# Designing a minibinder for the OCT domain of rice OBGC1

A tryptophan near the end of the target chain sits on a strand that pairs with the binder's first residues. The target is the OCT domain of rice OBGC1, a probable chloroplastic GTP-binding protein, and the 70-residue binder meets it with that short strand, a loop and two helices.

Target sequence: ERRAPMNEFEIFHDKGTNTWNVVGAGIERFVQMTNWQYSESLKRFQHALEACGVNKTLIKRGVKEGDTVVVGEMEMVWTD

Starting binder: GLKPVEESPAERVVRLGRLVVSTGRLYEFFRRERAASGGRDPKINRIYERVKRIYRKIRRAYLEALRASQ

Computed backbone of the complex, before any changes:
Amino acid sequence: ERRAPMNEFEIFHDKGTNTWNVVGAGIERFVQMTNWQYSESLKRFQHALEACGVNKTLIKRGVKEGDTVVVGEMEMVWTD
Amino acid sequence: GLKPVEESPAERVVRLGRLVVSTGRLYEFFRRERAASGGRDPKINRIYERVKRIYRKIRRAYLEALRASQ
């Protein structure tokens, strides 16, 4: 799929470890194609996740400050 | 919002260990779902393959972090 949409993702919550797993082909491709050595790349990734609805979905599902969020193997933390 | 993780090497080992557990549970869940559907559900198959890949990458990162902390 050349234009794998980033907004087609699934979110799985593991309450035992307080971890959210965001899984999607478009998101995974974005992570794989990104050179994480550049700080601008992280900011673009954060913006893209918000724009495609990941942040809104996490909030709706009850994410809390300090929860770990794995996005296509990128390890992030949620802050309010 | 989603923020990068800022941590010491020791904190990274602890956190990655938790992620191995979390992604391992997710991998195990979808392995069972795939088996229950007899491998006939393409959506379950796709999620299973993605979660398996994520789990393996997290586990590798954890083992590398353990080695670096020795």

All structures and outcomes here are computed, with a model's score for the interface standing in for measured binding. Each step makes mutations in the working design, the best binder so far, and is judged against it.

1. Binder L2 nestles among target L49, L58, V69, M76 and W78, while S22 touches target D14, T17 and T19 and hydrogen-bonds to N21. What do L2->M and S22->R do together? The variant is far inferior by the score, with no reliable pose. Methionine may fit the hydrophobic pocket less well, or arginine may crowd the space that serine occupies.

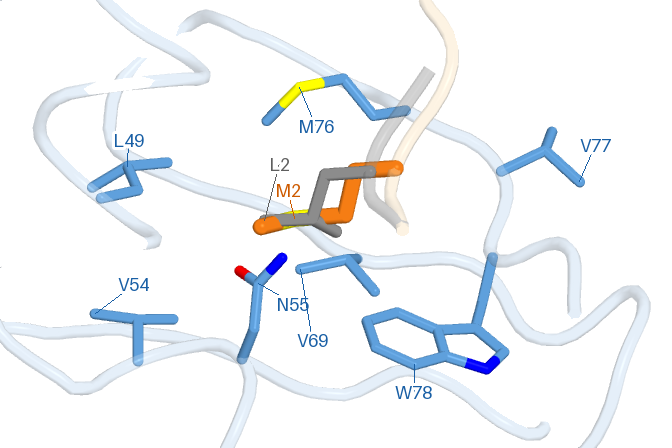
L2->M near target L49, V69, M76 and W78, with the old side chain gray, the new one orange and target residues blue. Throughout, dashed lines are the polar contacts of just the one model drawn; the discussion ignores those that don't recur across predictions.

2. Binder R50 lies against target V23, G24 and A25. How does R50->M fare alongside L2->K in the pocket? By the score it is greatly inferior, and the model cannot place it confidently. Burying a charge among hydrophobic residues is the likelier cost, though R50->M may contribute.

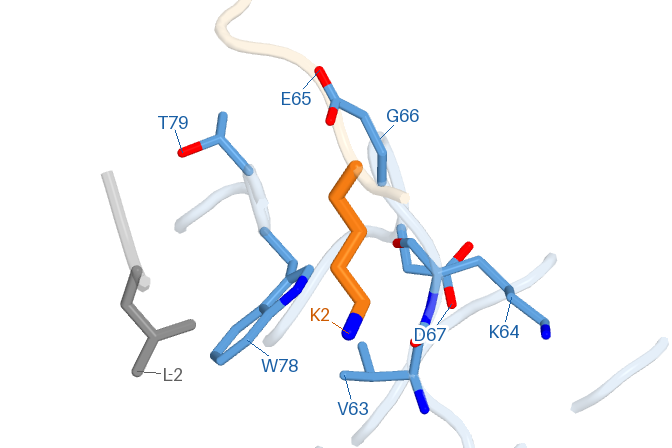
L2->K overlaid on the earlier design's pose, near target D67, W78 and T79.

3. Binder R25 forms a salt bridge with target D14, and I47 rests on target F12. What follows from R25->K and I47->M? The score is essentially unchanged. Lysine keeps the bridge, and methionine shifts to target E10 and V23. Binder R50 gains a bridge to target E28 while K43 loses its bridge to E10, changes that may balance.

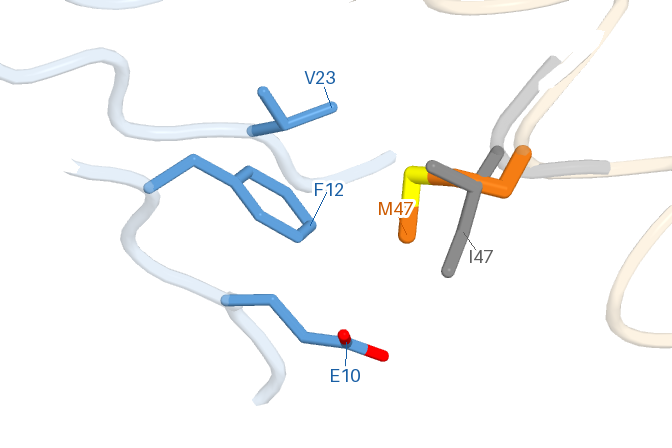
I47->M beside target E10, F12 and V23.

4. Binder L19 contacts target T68, V70 and E75. What if L19->F accompanies R25->K, opposite target D14? This pair is inferior by the score and yields no dependable pose. Since step 3 tolerates K25, suspicion falls on the ring, which may be too bulky against the target's sheet.

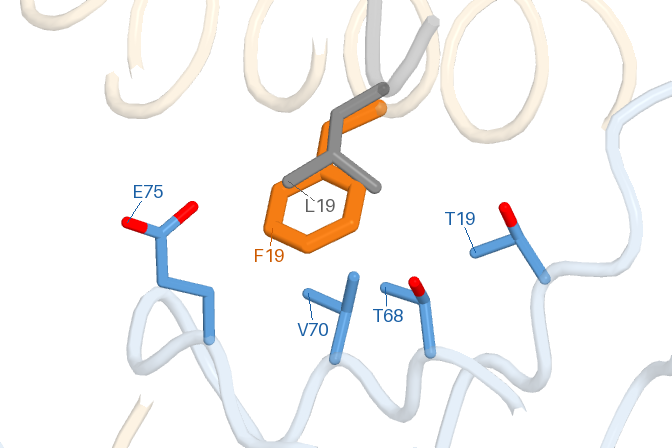
L19->F with target T19, T68, V70 and E75.

5. Binder R53 makes a salt bridge with target E28. Where does R53->Y lead when the pocket residue also changes, L2->S? The result is far inferior by the score, its placement uncertain. Small, polar serine would leave much of the pocket empty. Every replacement of L2 has fared badly, although each comes with a second mutation.

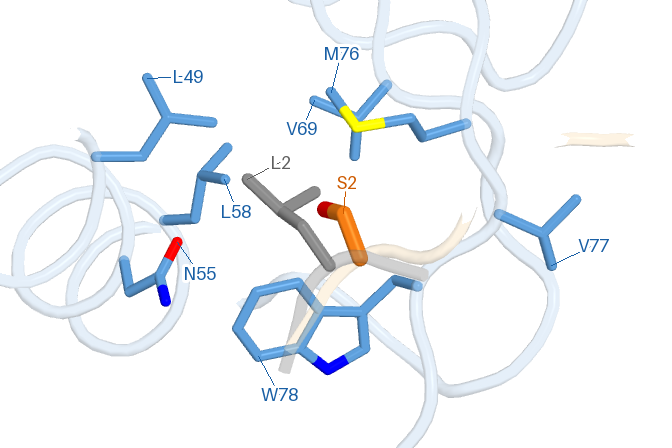
L2->S among target L49, L58, V69, M76 and W78.

6. Binder K3 pairs its backbone with target V77 and touches T79. What comes of K3->R with R53->K, across from target E28? The score barely moves. R3 keeps both contacts, as expected for a pairing made by the main chain. K53 only grazes target E28 and Q32, suggesting that the lost salt bridge matters little.

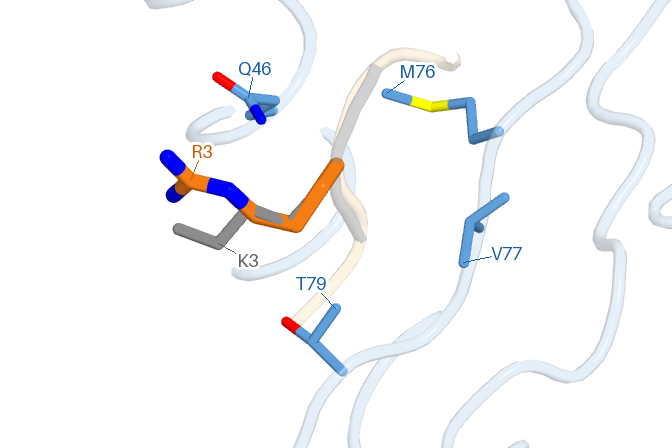
K3->R near target Q46, V77 and T79.

7. How does K3->R, on the paired strand, combine with L19->Y, over target T68, V70 and E75? The score marks the variant as inferior, and no trustworthy pose emerges. R3 appears harmless in step 6, so this again suggests that an aromatic ring fits position 19 poorly.

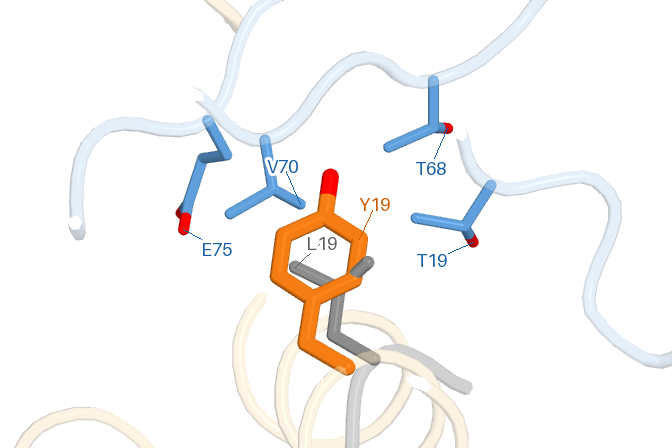
L19->Y facing target T19, T68, V70 and E75.

8. Binder V5, in the loop, touches target E75 and M76. What is the effect of V5->I with R53->A, at the bridge to target E28? The two designs score about alike. Isoleucine additionally reaches target V77, alanine makes no lasting contact, and binder R15 lets go of target E75. Either these changes are minor or they offset one another.

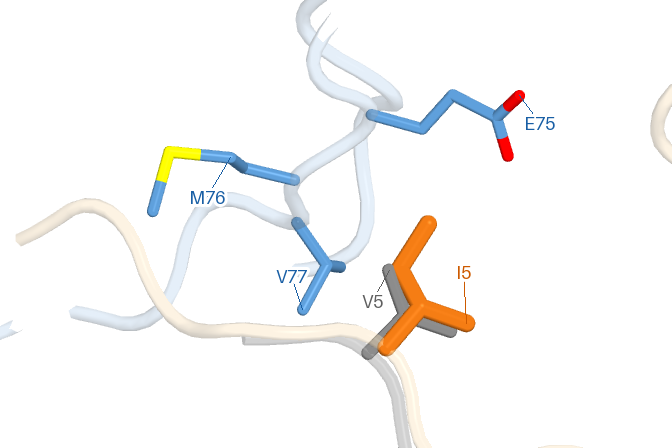
V5->I against target E75, M76 and V77.

9. Binder P4 leans on target L42. What happens with P4->I and R25->K, the latter facing target D14? The variant is level with the working design. I4 contacts target W36 and M76 instead, while binder V5 loses M76. K25 only brushes target D14 and T17 this time, so a close salt bridge there seems dispensable.

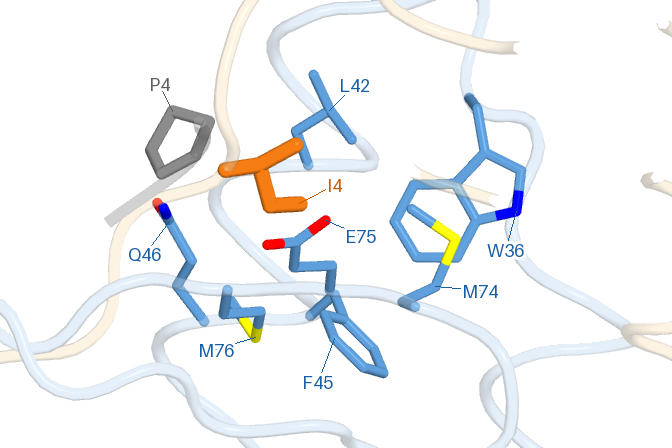
P4->I near target W36, L42 and M76.

10. Binder L16 hardly reaches target E75. How do L16->F and R25->L, at the bridge to target D14, turn out? They are inferior by the score, leaving the pose unresolved. Leucine removes a positive charge near the aspartate, and phenylalanine adds bulk to the first helix; either could be responsible.

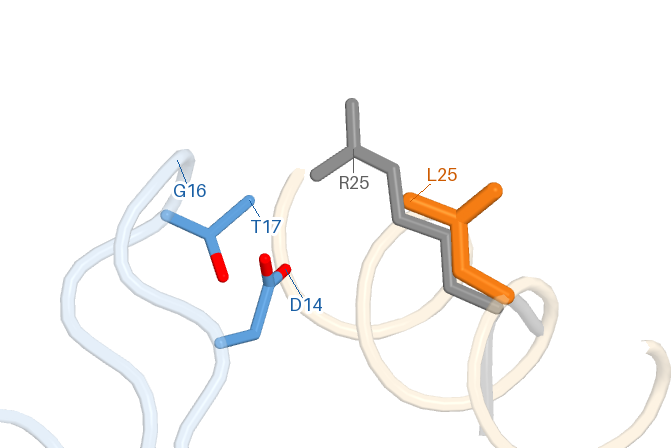
R25->L with target D14, G16 and T17.

11. What about L16->I, at the fringe of target E75, with S22->E, at the hydrogen bond to target N21? By the score this variant is much inferior, and it has no convincing pose. Glutamate could repel target D14. However, oppositely charged arginine also accompanies a large drop in step 1, so excess size is an explanation that fits both.

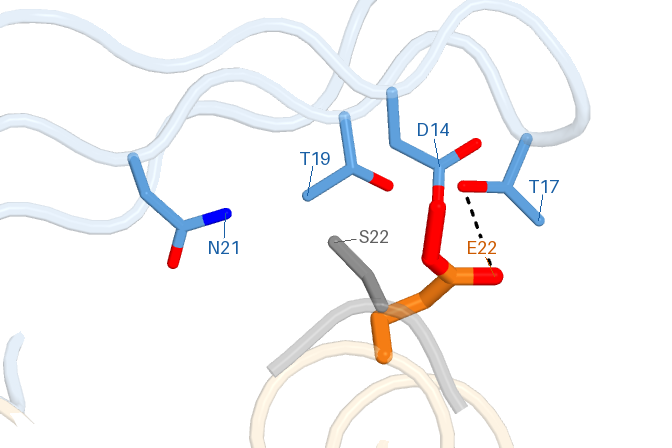
S22->E beside target D14, T17, T19 and N21.

12. Binder V51 sits against target V23. What results from V51->T and R53->I, opposite target E28? There is no appreciable change in the score. T51 scarcely meets V23, and I53 has no stable partner. Binder R50 now bridges to E28, perhaps substituting for R53.

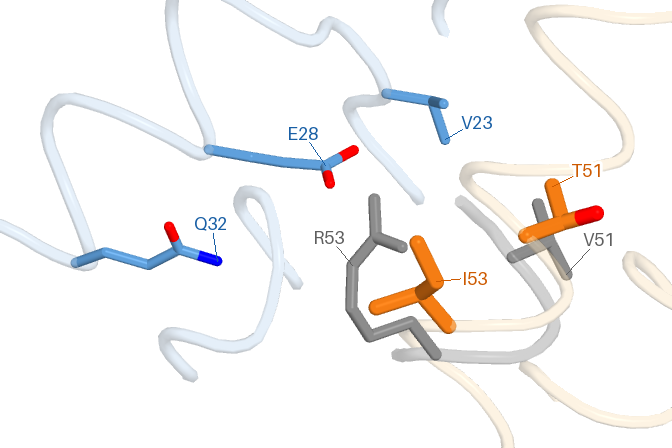
V51->T and R53->I with target V23, E28 and Q32.

13. Binder I58, on the second helix, rests against target E75. What does I58->K bring together with V5->I, beside target E75 and M76? The variant is far superior by the score and becomes the working design, carrying both mutations forward. K58 forms a salt bridge with target E75 and a hydrogen bond to the backbone of E73, while I5 again reaches V77. Because V5->I brings no net gain in step 8, the likelier cause is lysine, whose charge suits this acidic patch.

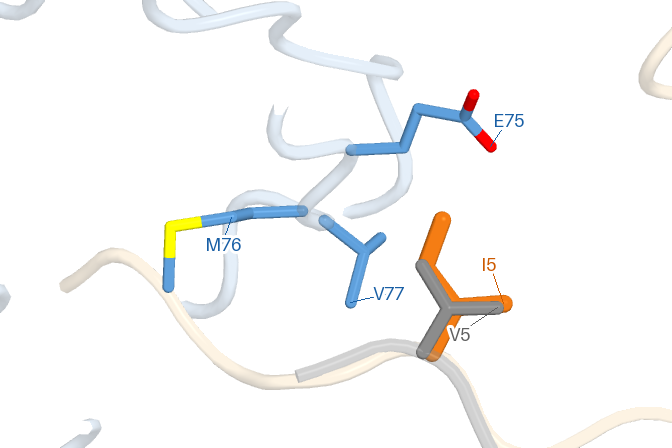
V5->I alongside target E75, M76 and V77.

14. Binder I5 now covers target E75, M76 and V77, and K3 still pairs with V77. How do K3->E and I5->A compare? They prove far inferior by the score. E3 retains the backbone pairing and adds a hydrogen bond to target Q46, but A5 barely reaches E75 and V77. Lost packing is a plausible cause, as is added negative charge near an acidic target surface.

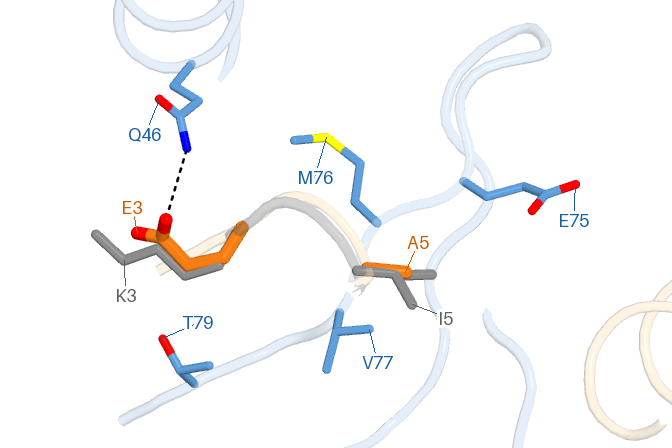
K3->E and I5->A with target Q46, E75, M76, V77 and T79.

15. Binder R25 and K43 form salt bridges with target D14 and E10, respectively. What do R25->Q and K43->R yield? The score rates this variant inferior. R43 keeps its bridge, whereas Q25 makes only glancing contact with D14. Taken with the lysine and leucine variants, this suggests that a positive charge at position 25 helps even when loosely paired.

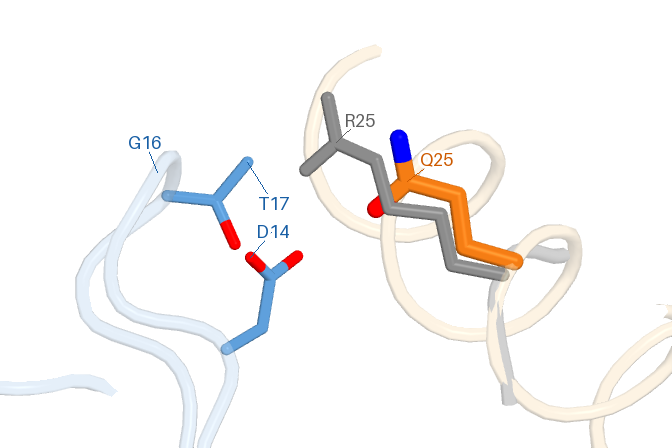
R25->Q near target D14, G16 and T17.

16. Binder P4 contacts target L42, and K58 engages target E73 and E75. What is the outcome of P4->R with K58->I? The design is greatly inferior by the score. R4 still touches L42, but I58 merely rests on E75, without the salt bridge or hydrogen bond. This supports the case for lysine, although arginine beside hydrophobic L42 may also carry a cost.

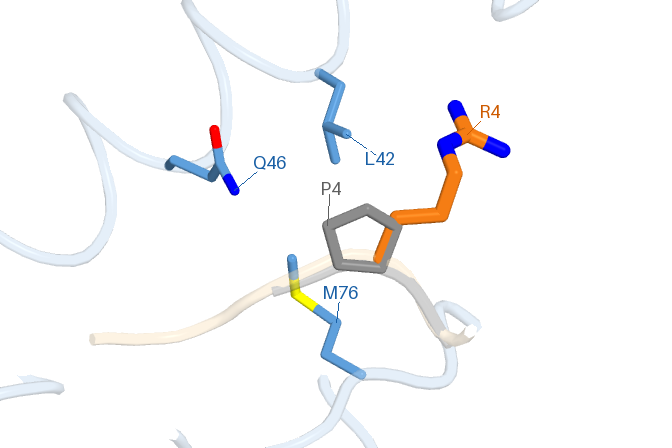
P4->R with target L42, Q46 and M76.

17. Binder G1 and K3 make backbone hydrogen bonds with target T79 and V77, respectively. What becomes of the design with G1->M and K3->P? It is far inferior by the score. M1 lies on target W78, but both backbone pairings vanish, and binder L2 loses target L49 and V69. Proline has no amide hydrogen to donate, which probably helps unzip the strand and loosen the leucine.

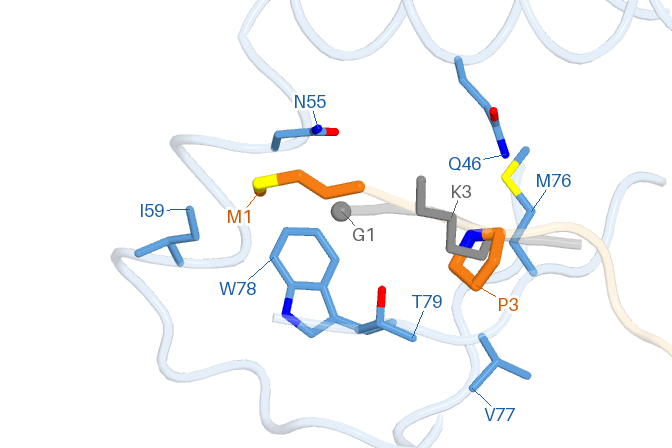
G1->M and K3->P along target M76, V77, W78 and T79.

18. Binder K57 lies against target E73 and forms a salt bridge with it. How does K57->F fare with P4->M, next to target L42? The pair is superior by the score, and both mutations enter the working design. M4 keeps the L42 contact, and F57 stays on E73 without the bridge. Binder R15 trades its bridge to target E75 for a hydrogen bond to T68, while R12 bridges to E75. These contacts do not clearly explain the gain, and neither mutation can be credited alone.

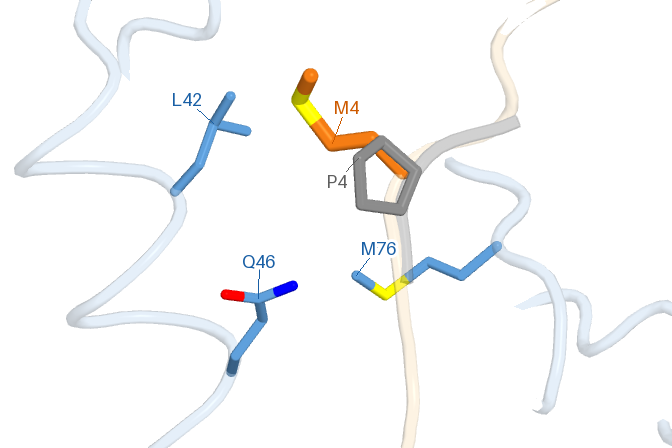
P4->M near target L42, Q46 and M76.

The best design overall comes from step 18 and carries P4->M, V5->I, K57->F and I58->K. It is far superior to the start by the score, and its interface is predicted with confidence.

Final binder: GLKMIEESPAERVVRLGRLVVSTGRLYEFFRRERAASGGRDPKINRIYERVKRIYRFKRRAYLEALRASQ

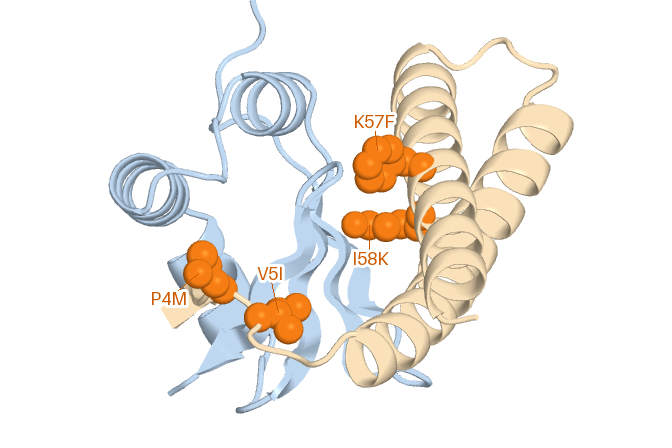
The whole final complex, with the target pale blue, the binder pale orange and side chains that differ from the start as orange spheres.

The predictions favor a binder whose first strand pairs with target V77 and T79 and places leucine 2 in the pocket of target L49, L58, V69, M76 and W78. Hydrophobic side chains suit the loop that follows, with methionine at 4 and isoleucine at 5. On the helices, they favor lysine at 58 for target E73 and E75, a positive charge at 25 near target D14, leucine at 19 and a small residue at 22. Phenylalanine at 57 is favored in company with methionine at 4, while position 53 accepts varied side chains. Binder L26 and F30 cover target F12 in the final model but are untested.

With the caveat that every mutation is tested in a pair, the predictions argue against replacing leucine 2, proline or glutamate at 3, alanine at 5, aromatic rings at 19, long charged side chains at 22, and removing the positive charge at 25 or 58.